Designing a nanobody against TusC

The target is the sulfurtransferase complex subunit TusC from Gammaproteobacteria.

Target sequence: MKSVLYLIRRPPNTLADETTDLMLVSGVFEQPTSVLFLDDGVYQLVGLENRQSSIKALPTYGISELHVAVESLDKRGLAPDAIDVDVHLTSPEGVRKLIATHDIVLND

Starting nanobody, numbered sequentially along the chain: EVQLVESGGGLVQAGESLRLSCAASGSISNSLFVGWYRQPPGKQREGVAAILSNGRPHYAESVKGRFAISKANAKNTVYLQMNSLRPEDTAVYYCKVAYGFNPYWGQGTQVTVSS

Predicted starting complex, target first:
Amino acid sequence: MKSVLYLIRRPPNTLADETTDLMLVSGVFEQPTSVLFLDDGVYQLVGLENRQSSIKALPTYGISELHVAVESLDKRGLAPDAIDVDVHLTSPEGVRKLIATHDIVLND
Amino acid sequence: EVQLVESGGGLVQAGESLRLSCAASGSISNSLFVGWYRQPPGKQREGVAAILSNGRPHYAESVKGRFAISKANAKNTVYLQMNSLRPEDTAVYYCKVAYGFNPYWGQGTQVTVSS
Repeated sequence: MKSVLYLIRRPPNTLADETTDLMLVSGVFEQPTSVLFLDDGVYQLVGLENRQSSIKALPTYGISELHVAVESLDKRGLAPDAIDVDVHLTSPEGVRKLIATHDIVLND
Repeated sequence: EVQLVESGGGLVQAGESLRLSCAASGSISNSLFVGWYRQPPGKQREGVAAILSNGRPHYAESVKGRFAISKANAKNTVYLQMNSLRPEDTAVYYCKVAYGFNPYWGQGTQVTVSS
């Protein structure tokens, strides 16, 4: 079965909820799936207590490979301890490797 | 704790239809998703259809246009209407209902499609 990488670049919005639903569907159907939050997408990982979001449920439903681009956090002044979900802190080299090793790469 | 009981399986000929039911012992209206999975003989279990919390159904490519998932919240029941059945649809079919971090599975119901 082909592996899928979701690239999440957009901040929280109504379309982000639909994208999270697609990720949950991927996990429900047991497709090998990774998620990388980068650019403004890193804002989807903070303030989850103040939003109804399914991002915290992703690992329970088979999506345990969650990544955040460290460079995107640094550029935005976000500390890793502000992130409300368990994610891998991923270097620019790690980002390139993720993209290169997945069969399908989807952008939000 | 929620218990799920599947029913409606059986032996049918190719081209016929079956309707599977999954009765839940608790409310399904606030579930994160409800879904159907199947395990063909000698193969790994695979997803068939799901309804997410936004009410949208999703299907595996192999069943699109032939199968329809639905739910009746008032009856705490999930359905799978299976039309135009093929021998490759032969499997044990399982219902799954997920509440946040707690997914629940049914016991499975056998569907056998002969040519």

All structures and binding outcomes here are computed predictions rather than measurements.

The first design carries R56L/P103A, and its predicted binding is weaker than that of the starting nanobody. In the starting complex, the binder's Arg56 in CDR2 forms a salt bridge with the target's Glu18, while Pro103 in CDR3 rests against the target's Tyr61. Leucine cannot pair with a charge, and alanine lacks proline's rigid ring. The variant has no reliable pose, and either swap could be responsible. The starting nanobody remains the working design, the base for further swaps.

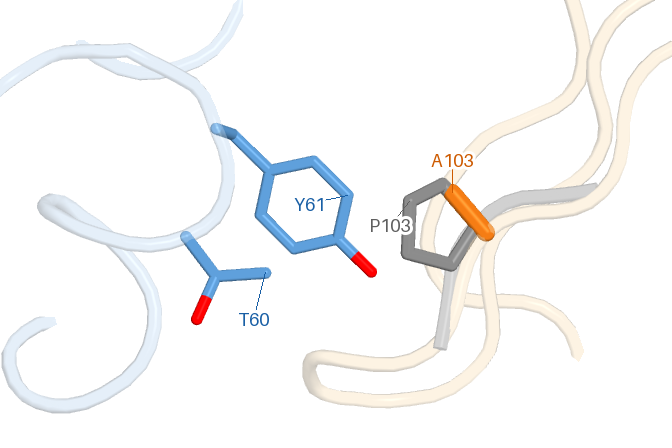
P103A near the target's Thr60 and Tyr61, laid onto the earlier pose, with the old side chain gray, the new one orange and target residues blue. Dashes in these pictures mark polar contacts in a single prediction; some don't hold up in repeat predictions, and the text doesn't count them.

The binder with N54F is predicted to underperform the working design. Asn54 in CDR2 donates a hydrogen bond to the target's Asp21. Phenylalanine cannot, and its bulky ring may sit poorly beside the acid, although the model is too unsure of the complex to show this. Asn54 stays.

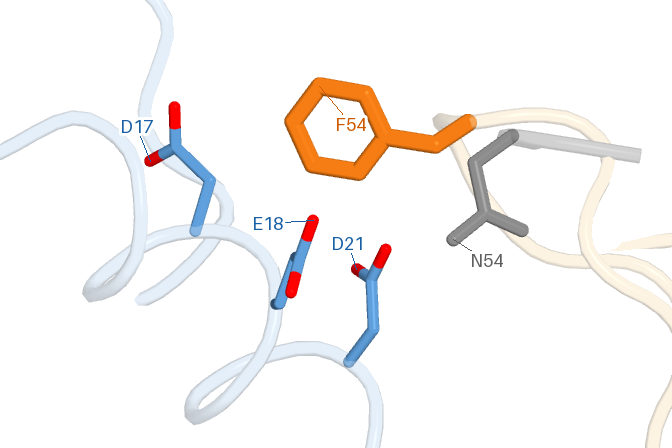
N54F with the target's Asp17, Glu18 and Asp21.

The L32S variant, set against the working design, is a weaker binder in the model. Leu32 in CDR1 lies against the target's Tyr61. Small, polar serine would give that ring much less nonpolar cover, which may be why no clear pose emerges. Leu32 is kept.

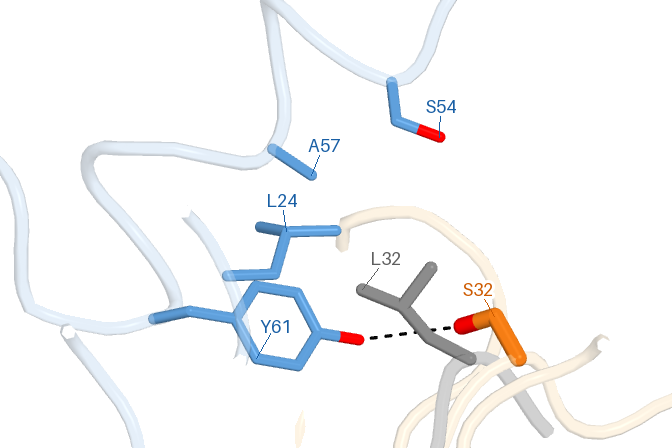
L32S with the target's Leu24, Ala57 and Tyr61.

The predicted outcome of L52D/H58W is a loss of binding. In CDR2, Leu52 contacts the target's Asp21 and Val25, and His58 also meets Val25. Aspartate would bring a negative charge close to Asp21, while tryptophan needs more room than histidine. With both changed and the pose uncertain, their effects cannot be separated. Neither is kept.

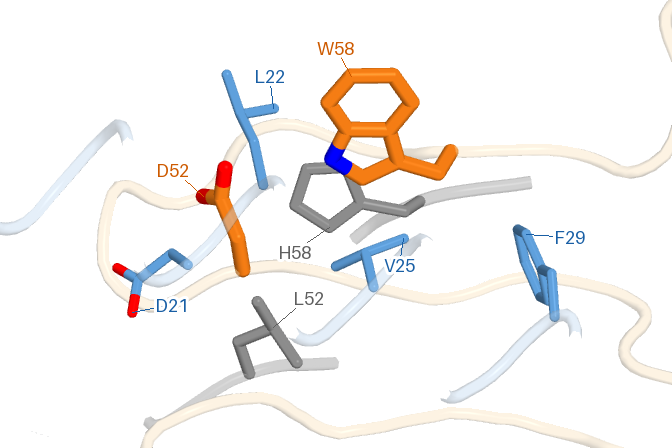
L52D/H58W with the target's Asp21, Leu22, Val25 and Phe29.

Predicted binding strength for the F33Y variant is higher than for the working design. This CDR1 ring sits against the target's Val28 and Tyr61 both before and after the swap, but the binder shifts. Its Leu32 gains contact with Thr60, Leu52 trades Asp21 for Tyr61, and the side chain of framework Tyr37 trades Val28 for Glu30. Asn54 loses its hydrogen bond to Asp21. The added hydroxyl has no evident bonding partner on the target, so the benefit may come from how the binder settles. F33Y enters the working design.

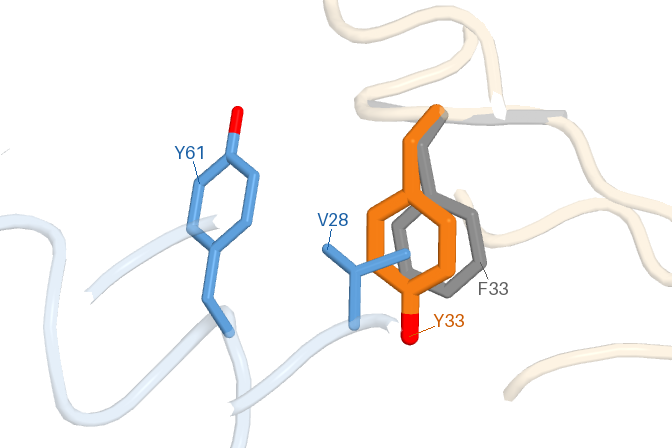
F33Y with the target's Val28 and Tyr61, the old binder laid onto the new pose.

The binder with G100L is expected to outbind the working design. Gly100 in CDR3 only grazes the target's Thr60, whereas leucine reaches Ala57 and makes a backbone hydrogen bond with Thr60. Elsewhere, the binder's Leu52 picks up Leu24, and Phe101 loosens its contact with Thr60. Replacing flexible glycine with a nonpolar residue plausibly steadies the loop against this helix. G100L is carried forward.

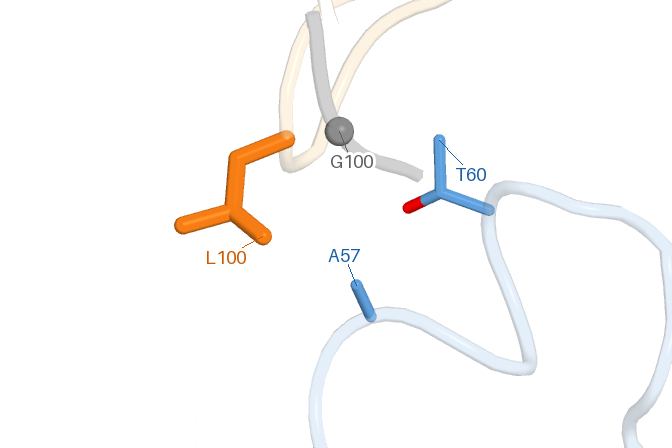
G100L with the target's Ala57 and Thr60, the old binder laid onto the new pose.

The L52Y variant is modelled as a much weaker binder than the working design. Leu52 now sits against the target's Leu24 and Tyr61. Tyrosine is longer, flatter and polar at its tip, and it may not fit where a branched aliphatic group does. The variant cannot be placed with confidence, and Leu52 stays.

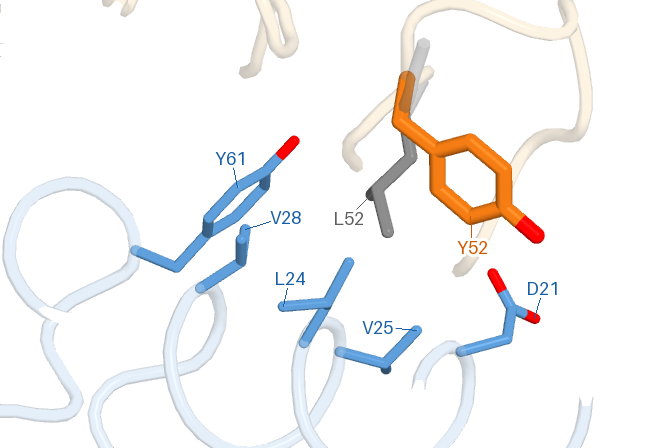
L52Y near the target's Leu24, Val25 and Tyr61, laid onto the earlier pose.

The computed outcome of Y33H is a large loss of binding. Histidine still contacts the target's Val28 and Tyr61, but the binder's Ala50 in CDR2 loses Phe29. The smaller, more polar ring probably covers this hydrophobic patch less well, though the contacts alone hardly account for so large a drop. Tyr33 is retained.

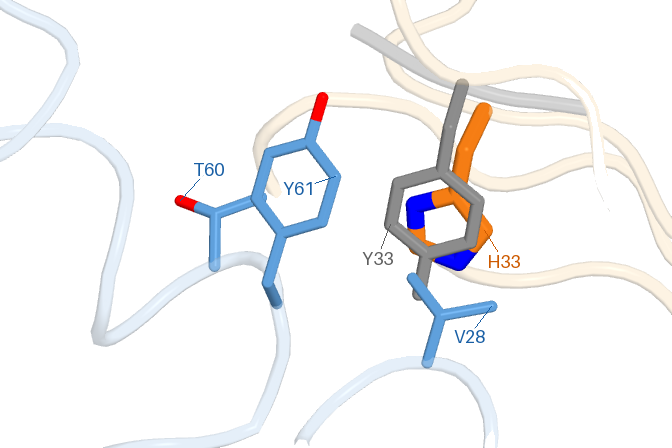
Y33H with the target's Val28, Thr60 and Tyr61.

Predicted binding for the L32W/L52W variant is far below that of the working design. Leu32 lies against the target's Thr60 and Tyr61 and makes a backbone hydrogen bond with Tyr61, while Leu52 meets Leu24 and the same tyrosine. Tryptophans at both sites could crowd that shared ring, but no dependable pose shows which is at fault. Both leucines stay.

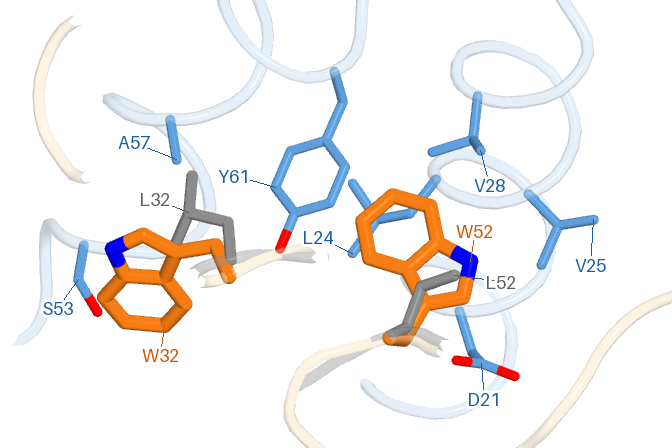
L32W/L52W near the target's Leu24, Val28, Ala57 and Tyr61, laid onto the earlier pose.

The binder with L32P is predicted to fall far short of the working design. Proline offers less reach toward the target's Thr60 and Tyr61, has no backbone NH, and may bend CDR1 out of shape. The resulting pose is uncertain. Taken with the serine result, this suggests that the position needs leucine's nonpolar reach, and Leu32 remains.

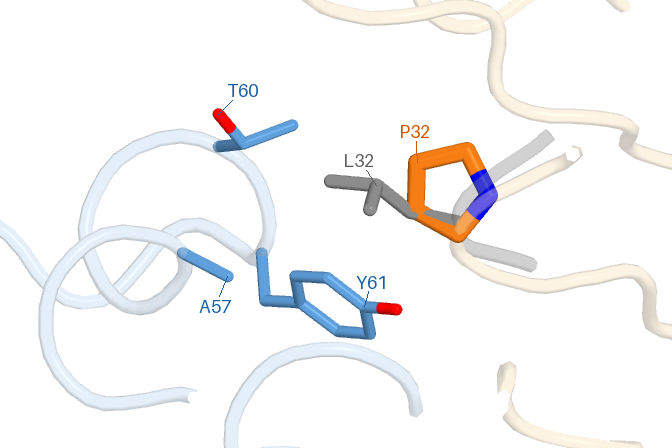
L32P with the target's Ala57, Thr60 and Tyr61.

The F101S variant is an equivalent binder to the working design in the model. Phe101 in CDR3 only brushes the target's Thr60, and serine makes no lasting contact. The binder's Arg56, by now paired with Asp21, also loses that salt bridge. Neither the ring nor the bridge appears essential in this pose. With nothing gained, Phe101 stays.

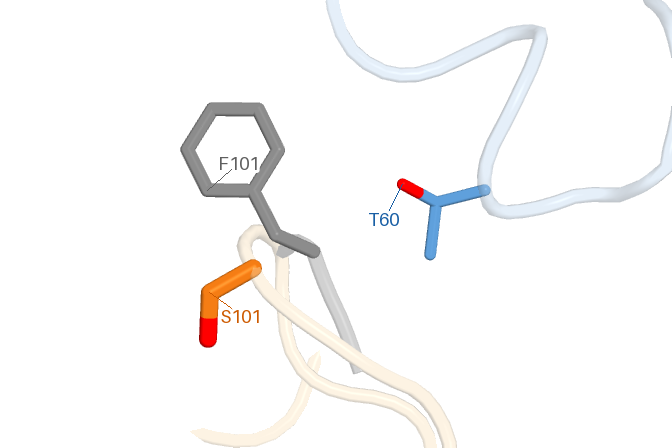
F101S with the target's Thr60.

The predicted outcome of A50S is a steep loss of binding. The methyl group of the binder's Ala50 rests on the target's Phe29. Serine adds just a hydroxyl, yet leaves the model without a trustworthy pose. A likely reason is that burying a polar group beside an aromatic face costs it its hydrogen bonds to water. Ala50 is kept.

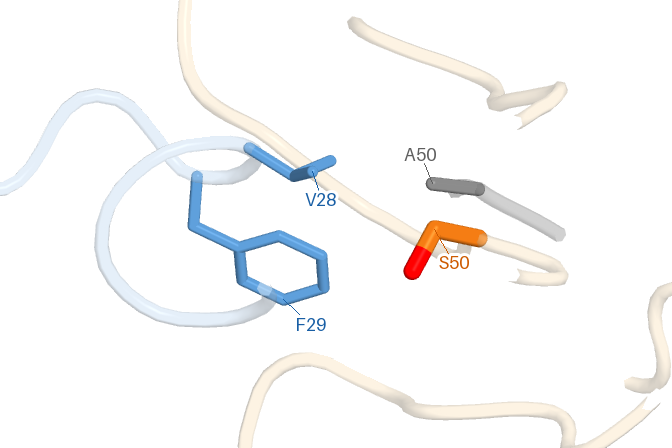
A50S with the target's Val28 and Phe29.

Binding strength for the N54L/R56F variant seems level with the working design in the prediction. Asn54 has been only skimming the target's Asp21, whereas leucine lies against Glu18 and Asp21 and makes a backbone hydrogen bond with the latter. Phe56 gives up arginine's salt bridge and finds no stable partner. As the binder shifts, its Ala50 gains Val28 and Leu52 gains Asp21 and Val25, but Leu32 leaves Thr60, and Tyr37 loses both Glu30 and its hydrogen bond to the Val28 backbone. Gains and losses may cancel, and the pair is not adopted.

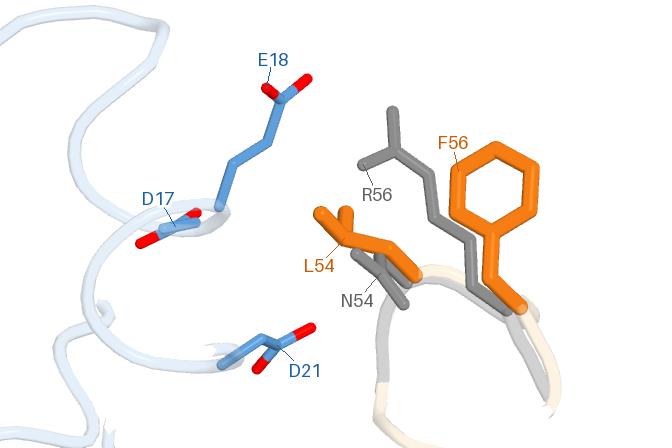
N54L/R56F with the target's Asp17, Glu18 and Asp21, the old binder laid onto the new pose.

The binder with Y59F is expected to match the working design. Either ring at this CDR2 position makes only glancing contact with the target's Phe29, so the hydroxyl seems to contribute little to the interface. Tyr59 stays.

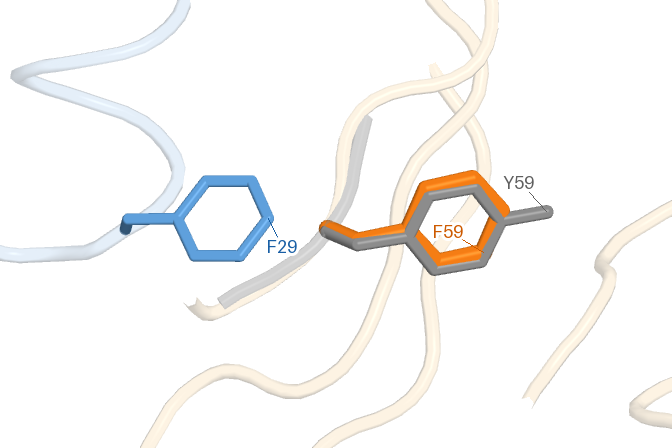
Y59F with the target's Phe29.

The H58Y/L100P variant is modelled as a far stronger binder than the working design. His58 contacts the target's Val25 and Phe29, and the larger tyrosine keeps these while extending to Leu22. Pro100 gives up leucine's firm contact with Ala57 and the backbone bond to Thr60, and sits lightly beside Ala57, Thr60 and Tyr61. The pose moves, bringing the binder's Leu32 to Leu24, Ala50 to Val28 and Leu52 to Asp21. Leu32 loses Thr60, and Tyr37 loses Glu30 and its bond to Val28. Wider hydrophobic coverage and a stiffer CDR3 could both help, but neither swap can be credited alone. Both join the working design.

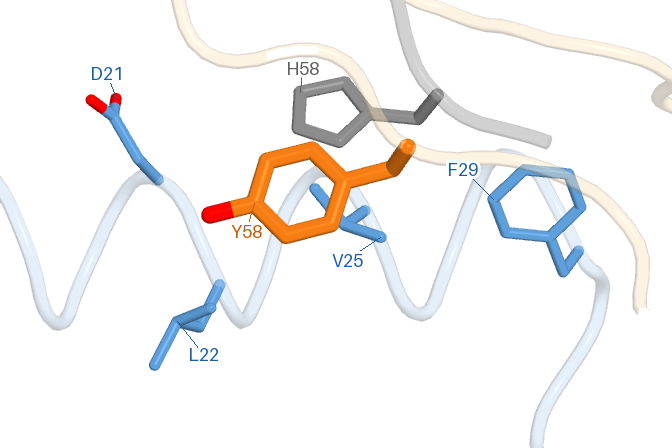
H58Y with the target's Asp21, Leu22, Val25 and Phe29.

The computed outcome of P100Q is a large loss of binding. Of proline's neighbors, glutamine grazes only the target's Thr60. Polar links appear elsewhere, from the binder's Tyr37 to the Val28 backbone, Arg45 to Glu30 and Asn54 to Asp21. However, Ala50 loses Val28, and both Tyr58 and framework Ala60 lose Phe29. Proline may therefore help hold the binder in a pose whose hydrophobic contacts are worth more than those polar links. Pro100 remains.

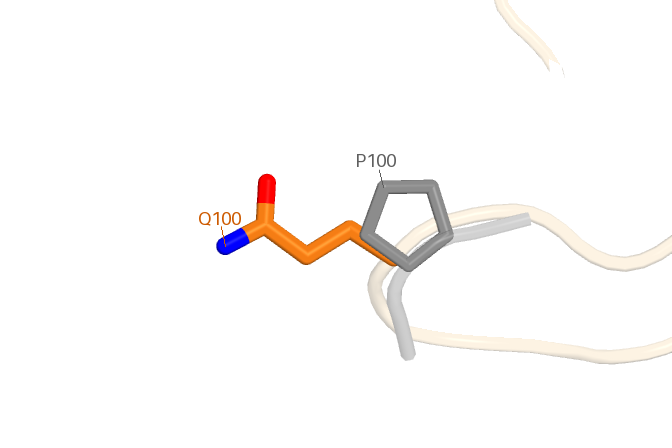
P100Q, the old binder laid onto the new pose, with no target residue close enough to draw.

Predicted binding for the Y33F/F101Y variant is much lower than for the working design. Tyr33 now spans the target's Leu24, Val28 and Tyr61, and phenylalanine fails to reach Leu24. Phe101 lies against the target's Lys56, while tyrosine there has no persistent contact. Either change could matter, although the earlier gain from F33Y casts suspicion on its reversal. Neither is kept.

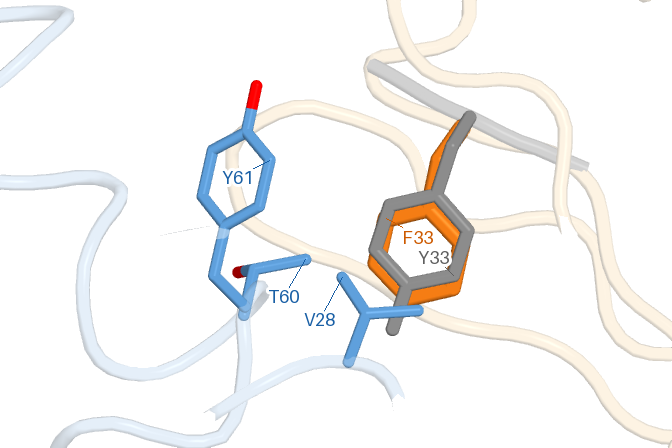
Y33F with the target's Val28, Thr60 and Tyr61, the old binder laid onto the new pose.

The binder with F101Y/N102S is predicted to perform about as well as the working design. Tyr101 exchanges contact with the target's Lys56 for a light touch on Thr60. Next to it in CDR3, Asn102 only skirts the target's Tyr61, while Ser102 makes a backbone hydrogen bond with it. That F101Y is tolerated here points further toward Y33F as the cause of the previous loss, although Ser102 could be compensating. The working design is unchanged.

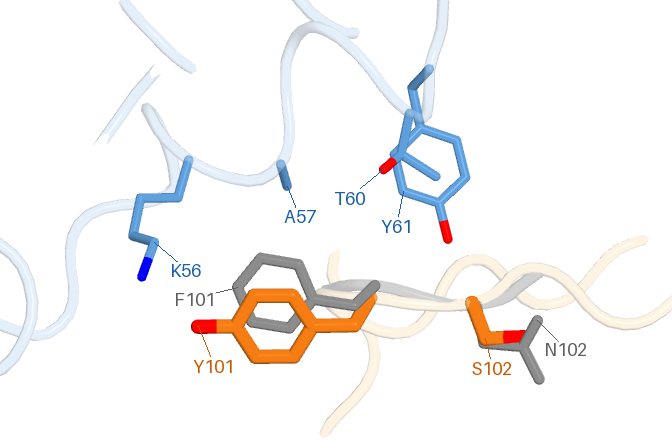
F101Y/N102S with the target's Lys56, Ala57, Thr60 and Tyr61.

The best design overall carries F33Y/H58Y/G100P relative to the start. Its predicted binding is far stronger than the starting nanobody's, and its interface is modelled with confidence.

Final sequence: EVQLVESGGGLVQAGESLRLSCAASGSISNSLYVGWYRQPPGKQREGVAAILSNGRPYYAESVKGRFAISKANAKNTVYLQMNSLRPEDTAVYYCKVAYPFNPYWGQGTQVTVSS

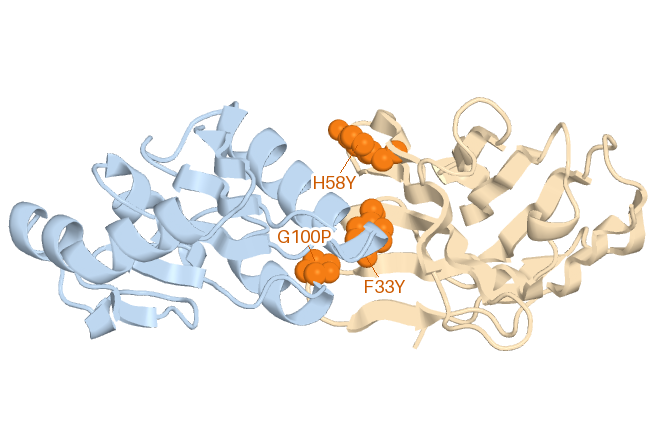
The whole final complex, with the target pale blue, the binder pale orange and the side chains changed by F33Y/H58Y/G100P as orange spheres.

Against TusC, the predictions favor close, mostly nonpolar coverage of the helical surface formed by Leu22, Leu24, Val25, Val28 and Phe29, together with Tyr61. On the binder, that means leucine at 32 for Leu24 and Tyr61, and tyrosine at 33 to span Leu24, Val28 and Tyr61. It also means small, nonpolar alanine at 50 against Val28, and leucine at 52 against Asp21 and Val25. Tyrosine at 58 covers Leu22, Val25 and Phe29, and is favored together with proline at 100, which probably shapes CDR3. The binder's Lys96, Ala98 and Pro103 also surround the target's Tyr61, and Tyr99 bonds to it through the backbone, though none of these was varied alone.

The edges look more forgiving. Binder positions 59, 101 and 102 accept the swaps tried in at least one setting. Arg56 pairs with the target's Glu18, yet can be replaced along with Asn54 at no evident cost in an earlier pose, although phenylalanine alone at 54 is disfavored.

The predictions argue against serine or proline at 32, histidine or a return to phenylalanine at 33, serine at 50, large aromatics at 52 and glutamine at 100. They also disfavor trading the hydrophobic fit around the target's Val28 and Phe29 for extra hydrogen bonds or salt bridges.